Our target is gamma-aminobutyric acid receptor-associated protein-like 3: MKFQYKEVHPFEYRKKEGEKIRKKYPDRVPLIVEKAPKARVPDLDRRKYLVPSDLTDGQFYLLIRKRIHLRPEDALFFFVNNTIPPTSATMGQLYEDSHEEDDFLYVAYSNESVYGK

Our starting point is this 80-residue minibinder: SDSFPPSSMVVIEAKNEKEAKEKVDLAIRIIKKHLRENGEKVKEFEIDLVKIKGGMLLFIYIPVKVVDPSLIITLKEALQ

Modelled complex:
């Protein structure tokens, strides 16, 4: 998946930052959250989140809907490793399964149920 | 932006809006007390309220530069 954070920052910068956060806060999950390509949803004002490892995908989904001011009828989907995560999956679980080598978990959001569409 | 490290997040449940507002007020008092006791003048924390089936969620954001484990524990113990 394509992320502006990775295009702007070289791997060594991102890895240093990810390692520092994981070392200092081992019970937290560092997320990079960005709009998927071609998605027709508002941008977030922040891309970096440090969340509890027991936060569920469903709870974070509700938070993001609020932050981008979606109406109840508006669709939203998350993508982790090009797959829609289960609602009950925790951020800790998703991190173990799908964190990148820079020690961040990357989450894309879209109004479409297929990434990049 | 340069907003990394991000705010650390604490998630608290409340059974209704009244309880949620009471927990918000208590969280604000706890965080401000902690900041004063540690010589911090920063007031860069946020709280989001999100409606869910059967209640509310509080998302409490504390800048990582001022957050520590004792504050997190105190918040969770007081607000659960």
């Amino acid at each position: 998946m394509k992320f502006q954070y990775k295009e702007v920052h070289p791997f060594e910068y991102r890895k240093k930052e990810g390692e520092k956060i994981r070392k200092k806060y081992p019970d937290r999950v560092p997320l990079i959250v960005e709009k998927a390509p071609k998605a027709r949803v508002p941008d977030l004002d922040r891309r970096k989140y440090l969340v509890p490892s027991d936060l569920t995908d469903g709870q974070f989904y509700l938070l993001i809907r609020k932050r981008i001011h979606l109406r109840p009828e508006d669709a939203l989907f998350f993508f982790v490793n090009n797959t829609i995560p289960p609602t009950s999956a925790t951020m800790g679980q998703l991190y173990e399964d799908s964190h990148e080598e820079d020690d961040f978990l990357y989450v894309a959001y879209s109004n479409e149920s297929v990434y990049g569409k | 932006s340069d907003s990394f490290p991000p705010s650390s997040m604490v998630v608290i449940e409340a059974k209704n809006e009244k309880e949620a507002k009471e927990k918000v007020d208590l969280a604000i008092r706890i965080i401000k007390k902690h900041l004063r006791e540690n010589g911090e003048k920063v007031k860069e924390f946020e709280i989001d309220l999100v409606k869910i089936k059967g209640g509310m969620l509080l998302f409490i954001y504390i800048p990582v530069k001022v957050v520590d484990p004792s504050l997190i524990i105190t918040l969770k113990e007081a607000l659960q």

The site centres on the target's strand from Lys48 to Pro52. Nearby, the target offers hydrophobic surface at Ile21, Tyr25, Leu62 and Leu63, and positive charge at Arg28, Arg46, Arg47, Lys66 and Arg67. The binder meets it mainly with an N-terminal loop and three strands. Every structure and binding effect we discuss is computed rather than measured. Each candidate mutates the best binder so far, which we call the working design.

## Candidate 1: positions 5 and 6

Grafting Pro5→Glu/Pro6→Val onto the starting binder improves its predicted grip. In the N-terminal loop, Pro5 only grazes the target's Ile21, whereas Glu5 lies loosely by its Arg46 and Lys48, where negative charge plausibly helps. Val6 keeps proline's contact with target Lys48 but gives up Tyr49 and Leu50. We cannot separate the two mutations, and both go forward.

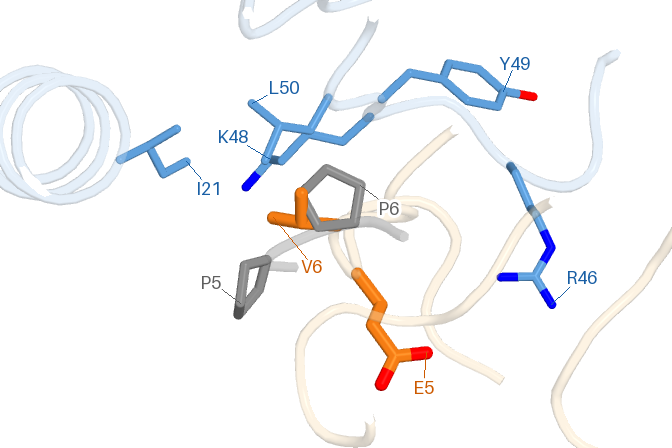
Pro5→Glu/Pro6→Val, with old side chains in gray, new ones in orange, and target Ile21, Arg46, Lys48, Tyr49 and Leu50 in blue. Dashes in these pictures mark polar contacts in a single prediction; only those that persist from model to model count as bonds in the text.

## Candidate 2: position 57

We change the binder by Leu57→Ala, and predicted binding is severely impaired. Leu57, on the third strand, rests against the target's Gln59. With alanine, the binder cannot be placed reliably, so we have no new contacts to read. Leucine's bulk may support the interface, the fold or both, and we keep it.

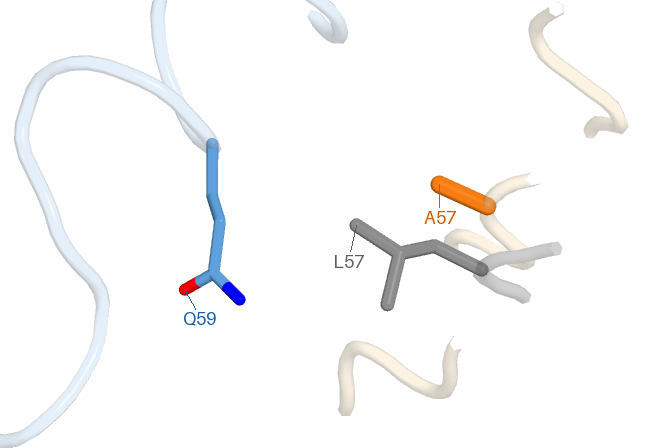
Leu57→Ala beside the target's Gln59.

## Candidate 3: positions 9 and 61

Here we examine Met9→Tyr/Tyr61→Arg, and modelled binding is greatly diminished. On the first strand, Tyr9 retains methionine's backbone hydrogen bonds to target Arg28 and Leu50 but loses Val51 and Phe60. On the third, Tyr61 lies against target Tyr49, Leu63 and Arg67, while Arg61 instead brings positive charge near Arg46 and Arg67. Poor fit, repulsion or both could be responsible, and neither mutation is kept.

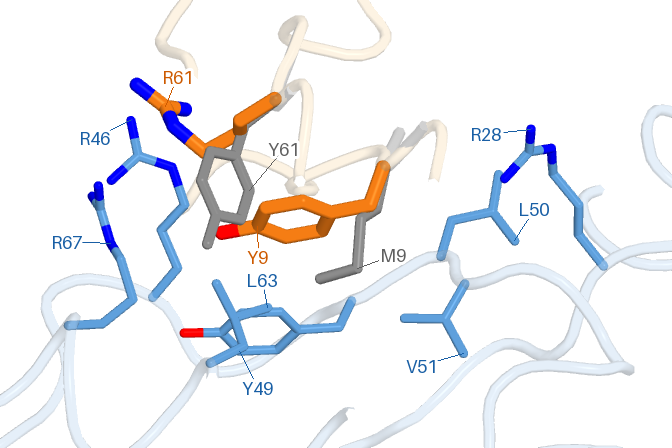
Met9→Tyr/Tyr61→Arg with target residues including Arg46, Tyr49, Val51, Leu63 and Arg67.

## Candidate 4: position 64

So here's the deal with Val64→Tyr: it is predicted to bind far worse. This loop valine only brushes the target's Tyr25 and Leu50, while tyrosine presses against both and reaches Ile21. Elsewhere, though, binder Ser3 loses a hydrogen bond to target Arg47, and binder Met9 leaves target Phe60. Perhaps the larger ring shifts how the binder sits. Valine stays.

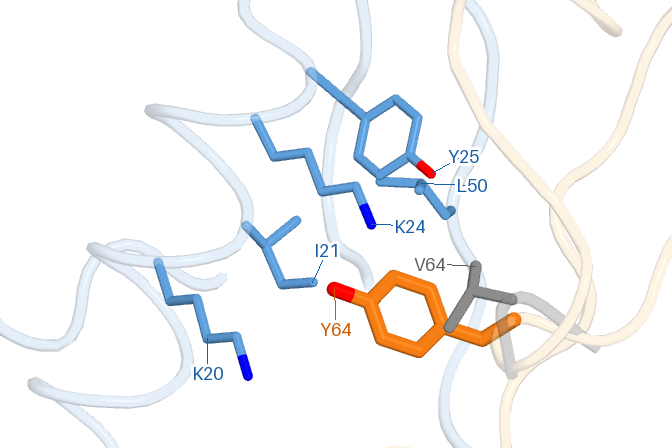
Val64→Tyr among target Lys20, Ile21, Lys24, Tyr25 and Leu50.

## Candidate 5: position 5

With Glu5→Arg, computed binding trails that of the working design. Glutamate sits at the fringe of target Arg46 and Lys48, and arginine merely skims Lys48. With so little direct contact, the likely cost is reversing a charge beside a positive patch. We retain Glu5.

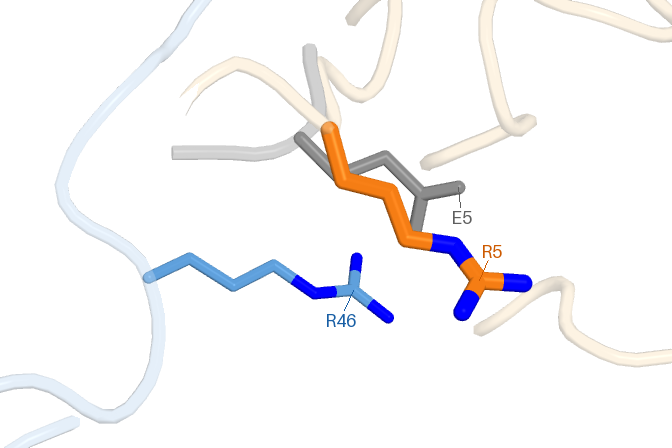
Glu5→Arg near the target's Arg46.

## Candidate 6: position 3

The mutation is Ser3→Pro, and the predicted verdict is stabilizing for binding. Proline gives up serine's side-chain hydrogen bond to target Arg47 but preserves the backbone hydrogen bond and the packing there. The contacts don't explain the gain, though proline may stiffen the loop in a useful shape. Pro3 joins the working design.

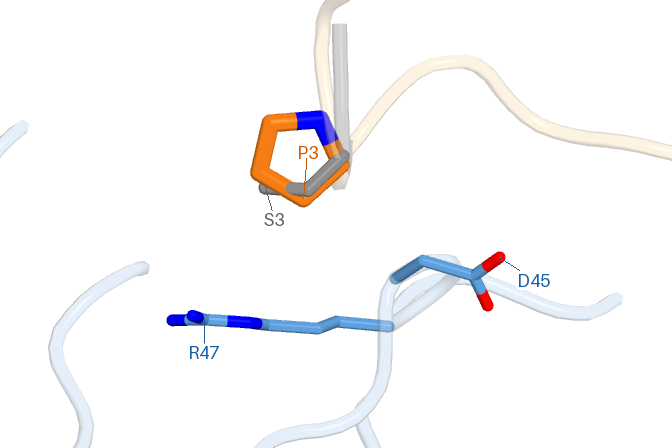
Ser3→Pro with target Asp45 and Arg47.

## Candidate 7: position 7

Grafting Ser7→Glu onto the working design loosens its modelled grip. This first-strand serine hydrogen-bonds to target Arg46, whereas glutamate forms salt bridges with Arg46 and Arg67. However, the binder's Glu46 loses its own bridge to target Arg46, so the two acids may be competing for partners. Serine remains.

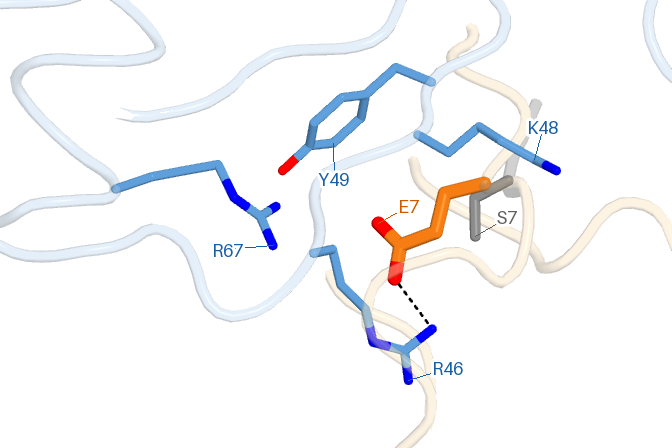
Ser7→Glu with target Arg46, Lys48, Tyr49 and Arg67.

## Candidate 8: positions 50 and 57

We change the binder by Val50→Glu/Leu57→Thr, and a large predicted impairment follows. Val50, on the second strand, nestles against target Leu62 and Leu63, but glutamate makes only glancing contact with Leu62 and Lys66. Thr57 loses leucine's hold on target Gln59. Polar side chains seem to cover this helix poorly, although we cannot apportion the loss. Both mutations are dropped.

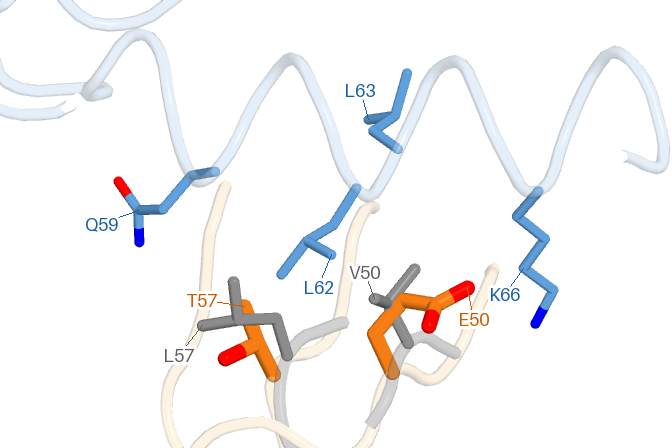
Val50→Glu/Leu57→Thr opposite target Gln59, Leu62, Leu63 and Lys66.

## Candidate 9: positions 3 and 9

Here we examine Pro3→Ser/Met9→Ala, and expected binding falls sharply. Ser3 fails to maintain proline's contact with target Arg47. Ala9 keeps the backbone hydrogen bonds and target Val51, but no longer reaches Tyr49, Pro52 or Phe60, probably leaving that hydrophobic pocket underfilled. Since an earlier gain is also undone, alanine cannot take all the blame. The working design stands.

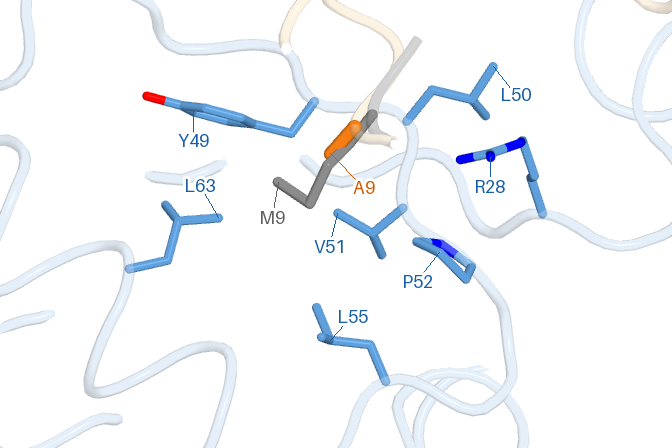
Met9→Ala with target residues including Tyr49, Val51, Pro52, Leu55 and Leu63.

## Candidate 10: positions 4 and 46

So how about Phe4→Gln/Glu46→Gln? It is predicted to bind much worse. The binder's Phe4 touches target Gln4, Tyr5, Ile32, Glu34, Arg47 and Lys48, of which glutamine retains only Arg47. On the second strand, binder position 46 trades salt bridges with target Arg46 and Arg67 for a hydrogen bond to Arg67. Losing either the ring or the charge could matter, and we keep both.

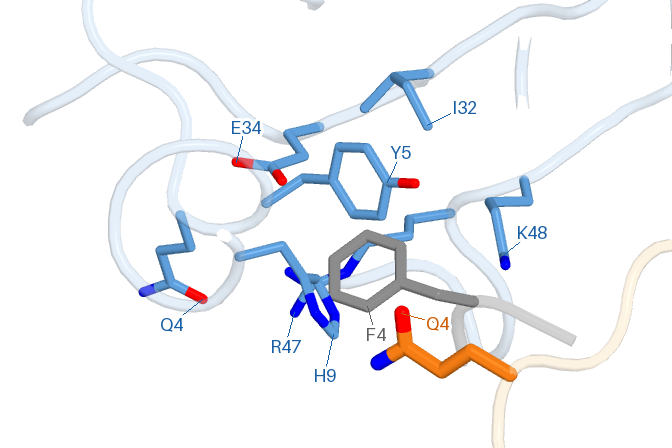
Phe4→Gln with target residues including Tyr5, Ile32, Glu34, Arg47 and Lys48.

## Candidate 11: position 9

With Met9→Phe, modelled binding falls far behind that of the working design. The ring keeps methionine's partners and adds target Leu55 and Leu63. Meanwhile, binder Val50 loses target Leu63, and binder Tyr61 loses target Tyr49. A rigid ring may crowd the pocket at its neighbours' expense, so we set it aside.

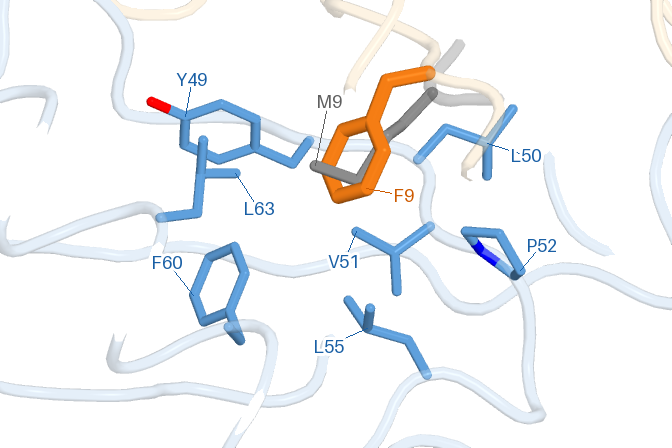
Met9→Phe amid target residues including Tyr49, Val51, Leu55, Phe60 and Leu63.

## Candidate 12: position 9 again

The mutation is Met9→Leu, and the computed verdict is stronger binding. Leucine preserves the backbone hydrogen bonds and the contacts with target Val51 and Pro52, exchanging Tyr49 and Phe60 for Leu63. Set beside alanine, phenylalanine and tyrosine, this suggests that the pocket prefers a medium-sized aliphatic side chain, with branched leucine fitting better than flexible methionine. Leu9 goes forward.

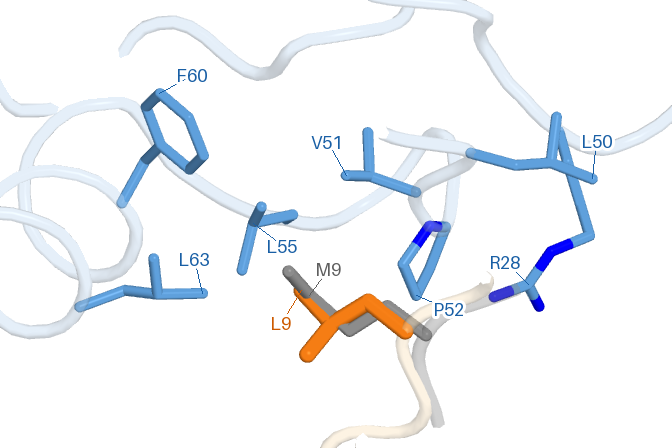
Met9→Leu amid target residues including Val51, Pro52, Phe60 and Leu63.

## Candidate 13: positions 4 and 6

Grafting Phe4→Trp/Val6→Glu onto the working design tightens its predicted grip. Tryptophan covers the same target residues as the phenylalanine ring and extends to His9, although a backbone hydrogen bond to target Lys48 disappears. Glu6 keeps valine's contact with that lysine and adds target Ile21 and Leu50. A broader ring and a longer, negative side chain could each help, and we adopt them together.

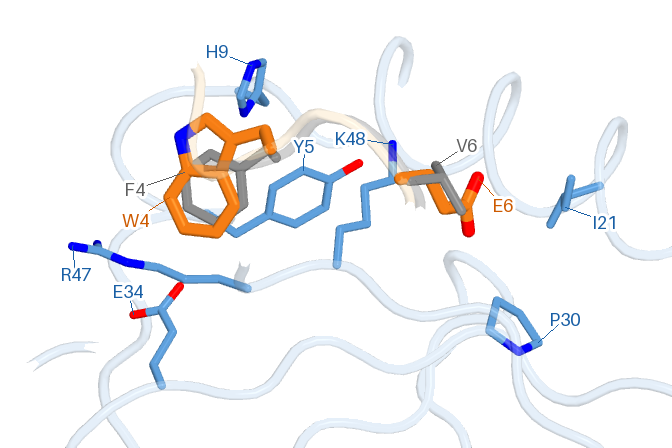
Phe4→Trp/Val6→Glu with target residues including Tyr5, His9, Ile21, Glu34 and Lys48.

## Candidate 14: positions 46 and 59

We change the binder by Glu46→Asp/Phe59→Tyr, and expected binding is impaired. The shorter acid still bridges to target Arg67. On the third strand, Tyr59 keeps target Leu63 and gains a hydrogen bond to the backbone of Gln59, but loses Leu62. That bond may not repay the cost of burying a hydroxyl, or aspartate may bridge less comfortably. Neither is kept.

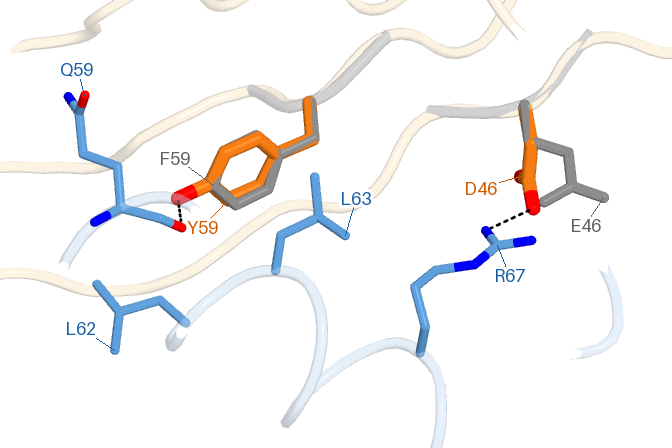
Glu46→Asp/Phe59→Tyr with target Gln59, Leu62, Leu63 and Arg67.

## Candidate 15: position 49

Here we examine Leu49→Lys, and predicted binding is greatly diminished. Both side chains, on the second strand, hardly meet the target's Lys66, so direct contacts explain little. The new charge may be unwelcome near a positive surface, or the binder's fold may need a hydrophobic residue here. Leucine stays.

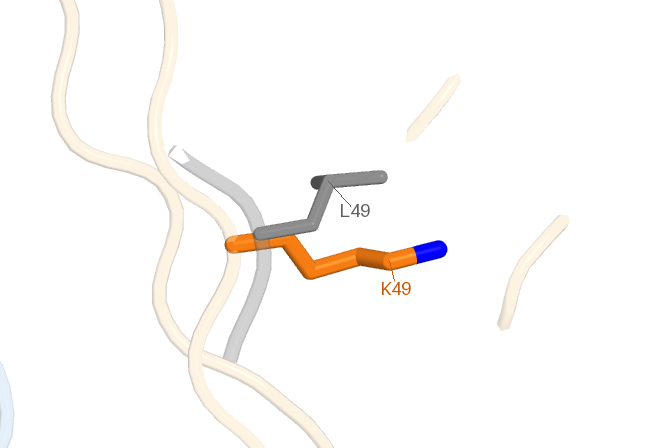
Leu49→Lys, with no target residue close enough to be drawn.

## Candidate 16: position 49 again

So here's the deal with Leu49→Met: it is predicted to bind about the same. Like leucine, methionine has only marginal contact with target Lys66. This fits the idea that the position tolerates an uncharged, hydrophobic replacement. The working design keeps Leu49.

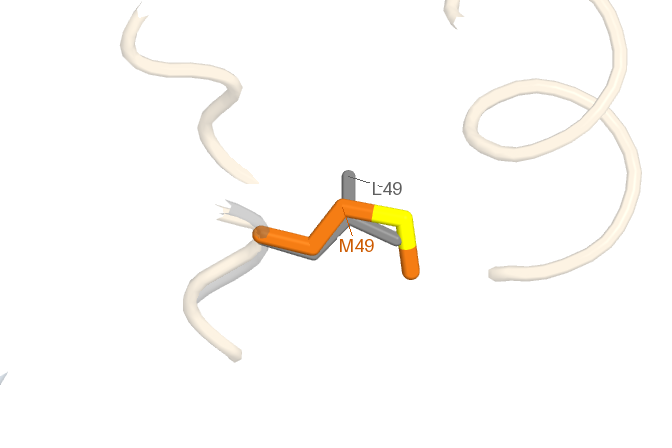
Leu49→Met, with no target residue near enough to show.

## What this target wants

The best design overall is candidate 13, carrying Ser3→Pro/Phe4→Trp/Pro5→Glu/Pro6→Glu/Met9→Leu. It is predicted to bind far better than the start, with a confidently modelled interface.

Its sequence is: SDPWEESSLVVIEAKNEKEAKEKVDLAIRIIKKHLRENGEKVKEFEIDLVKIKGGMLLFIYIPVKVVDPSLIITLKEALQ

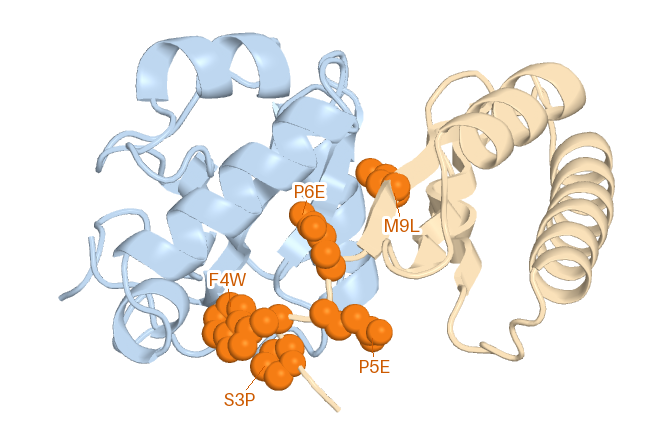
The final complex, with the target in pale blue, the binder in pale orange and side chains that differ from the start as orange spheres.

The predictions favor a binder whose positions 7 and 9 pair, backbone to backbone, with the target's strand at Lys48 and Leu50, with serine at 7 and leucine at 9 filling the adjacent pocket. In the preceding loop they favor proline at 3, a large aromatic at 4, and glutamates at 5 and 6 near target Arg46 and Lys48, though the evidence for 4 and 6 comes from paired mutations.

Facing the target's helix from Gln59 to Arg67, they favor keeping the binder's hydrophobic Val50, Leu57, Phe59 and Tyr61, with its Glu46 and Asp48 bridging to target Arg67. Binder position 49 appears to need an uncharged, hydrophobic side chain.

They disfavor positive charge at binder positions 5, 49 and probably 61, aromatic rings at 9 and 64, glutamate at 7 and alanine at 57. Several of those mutations add contacts while weakening predicted binding, so we should weigh each new contact against what the rest of the interface gives up.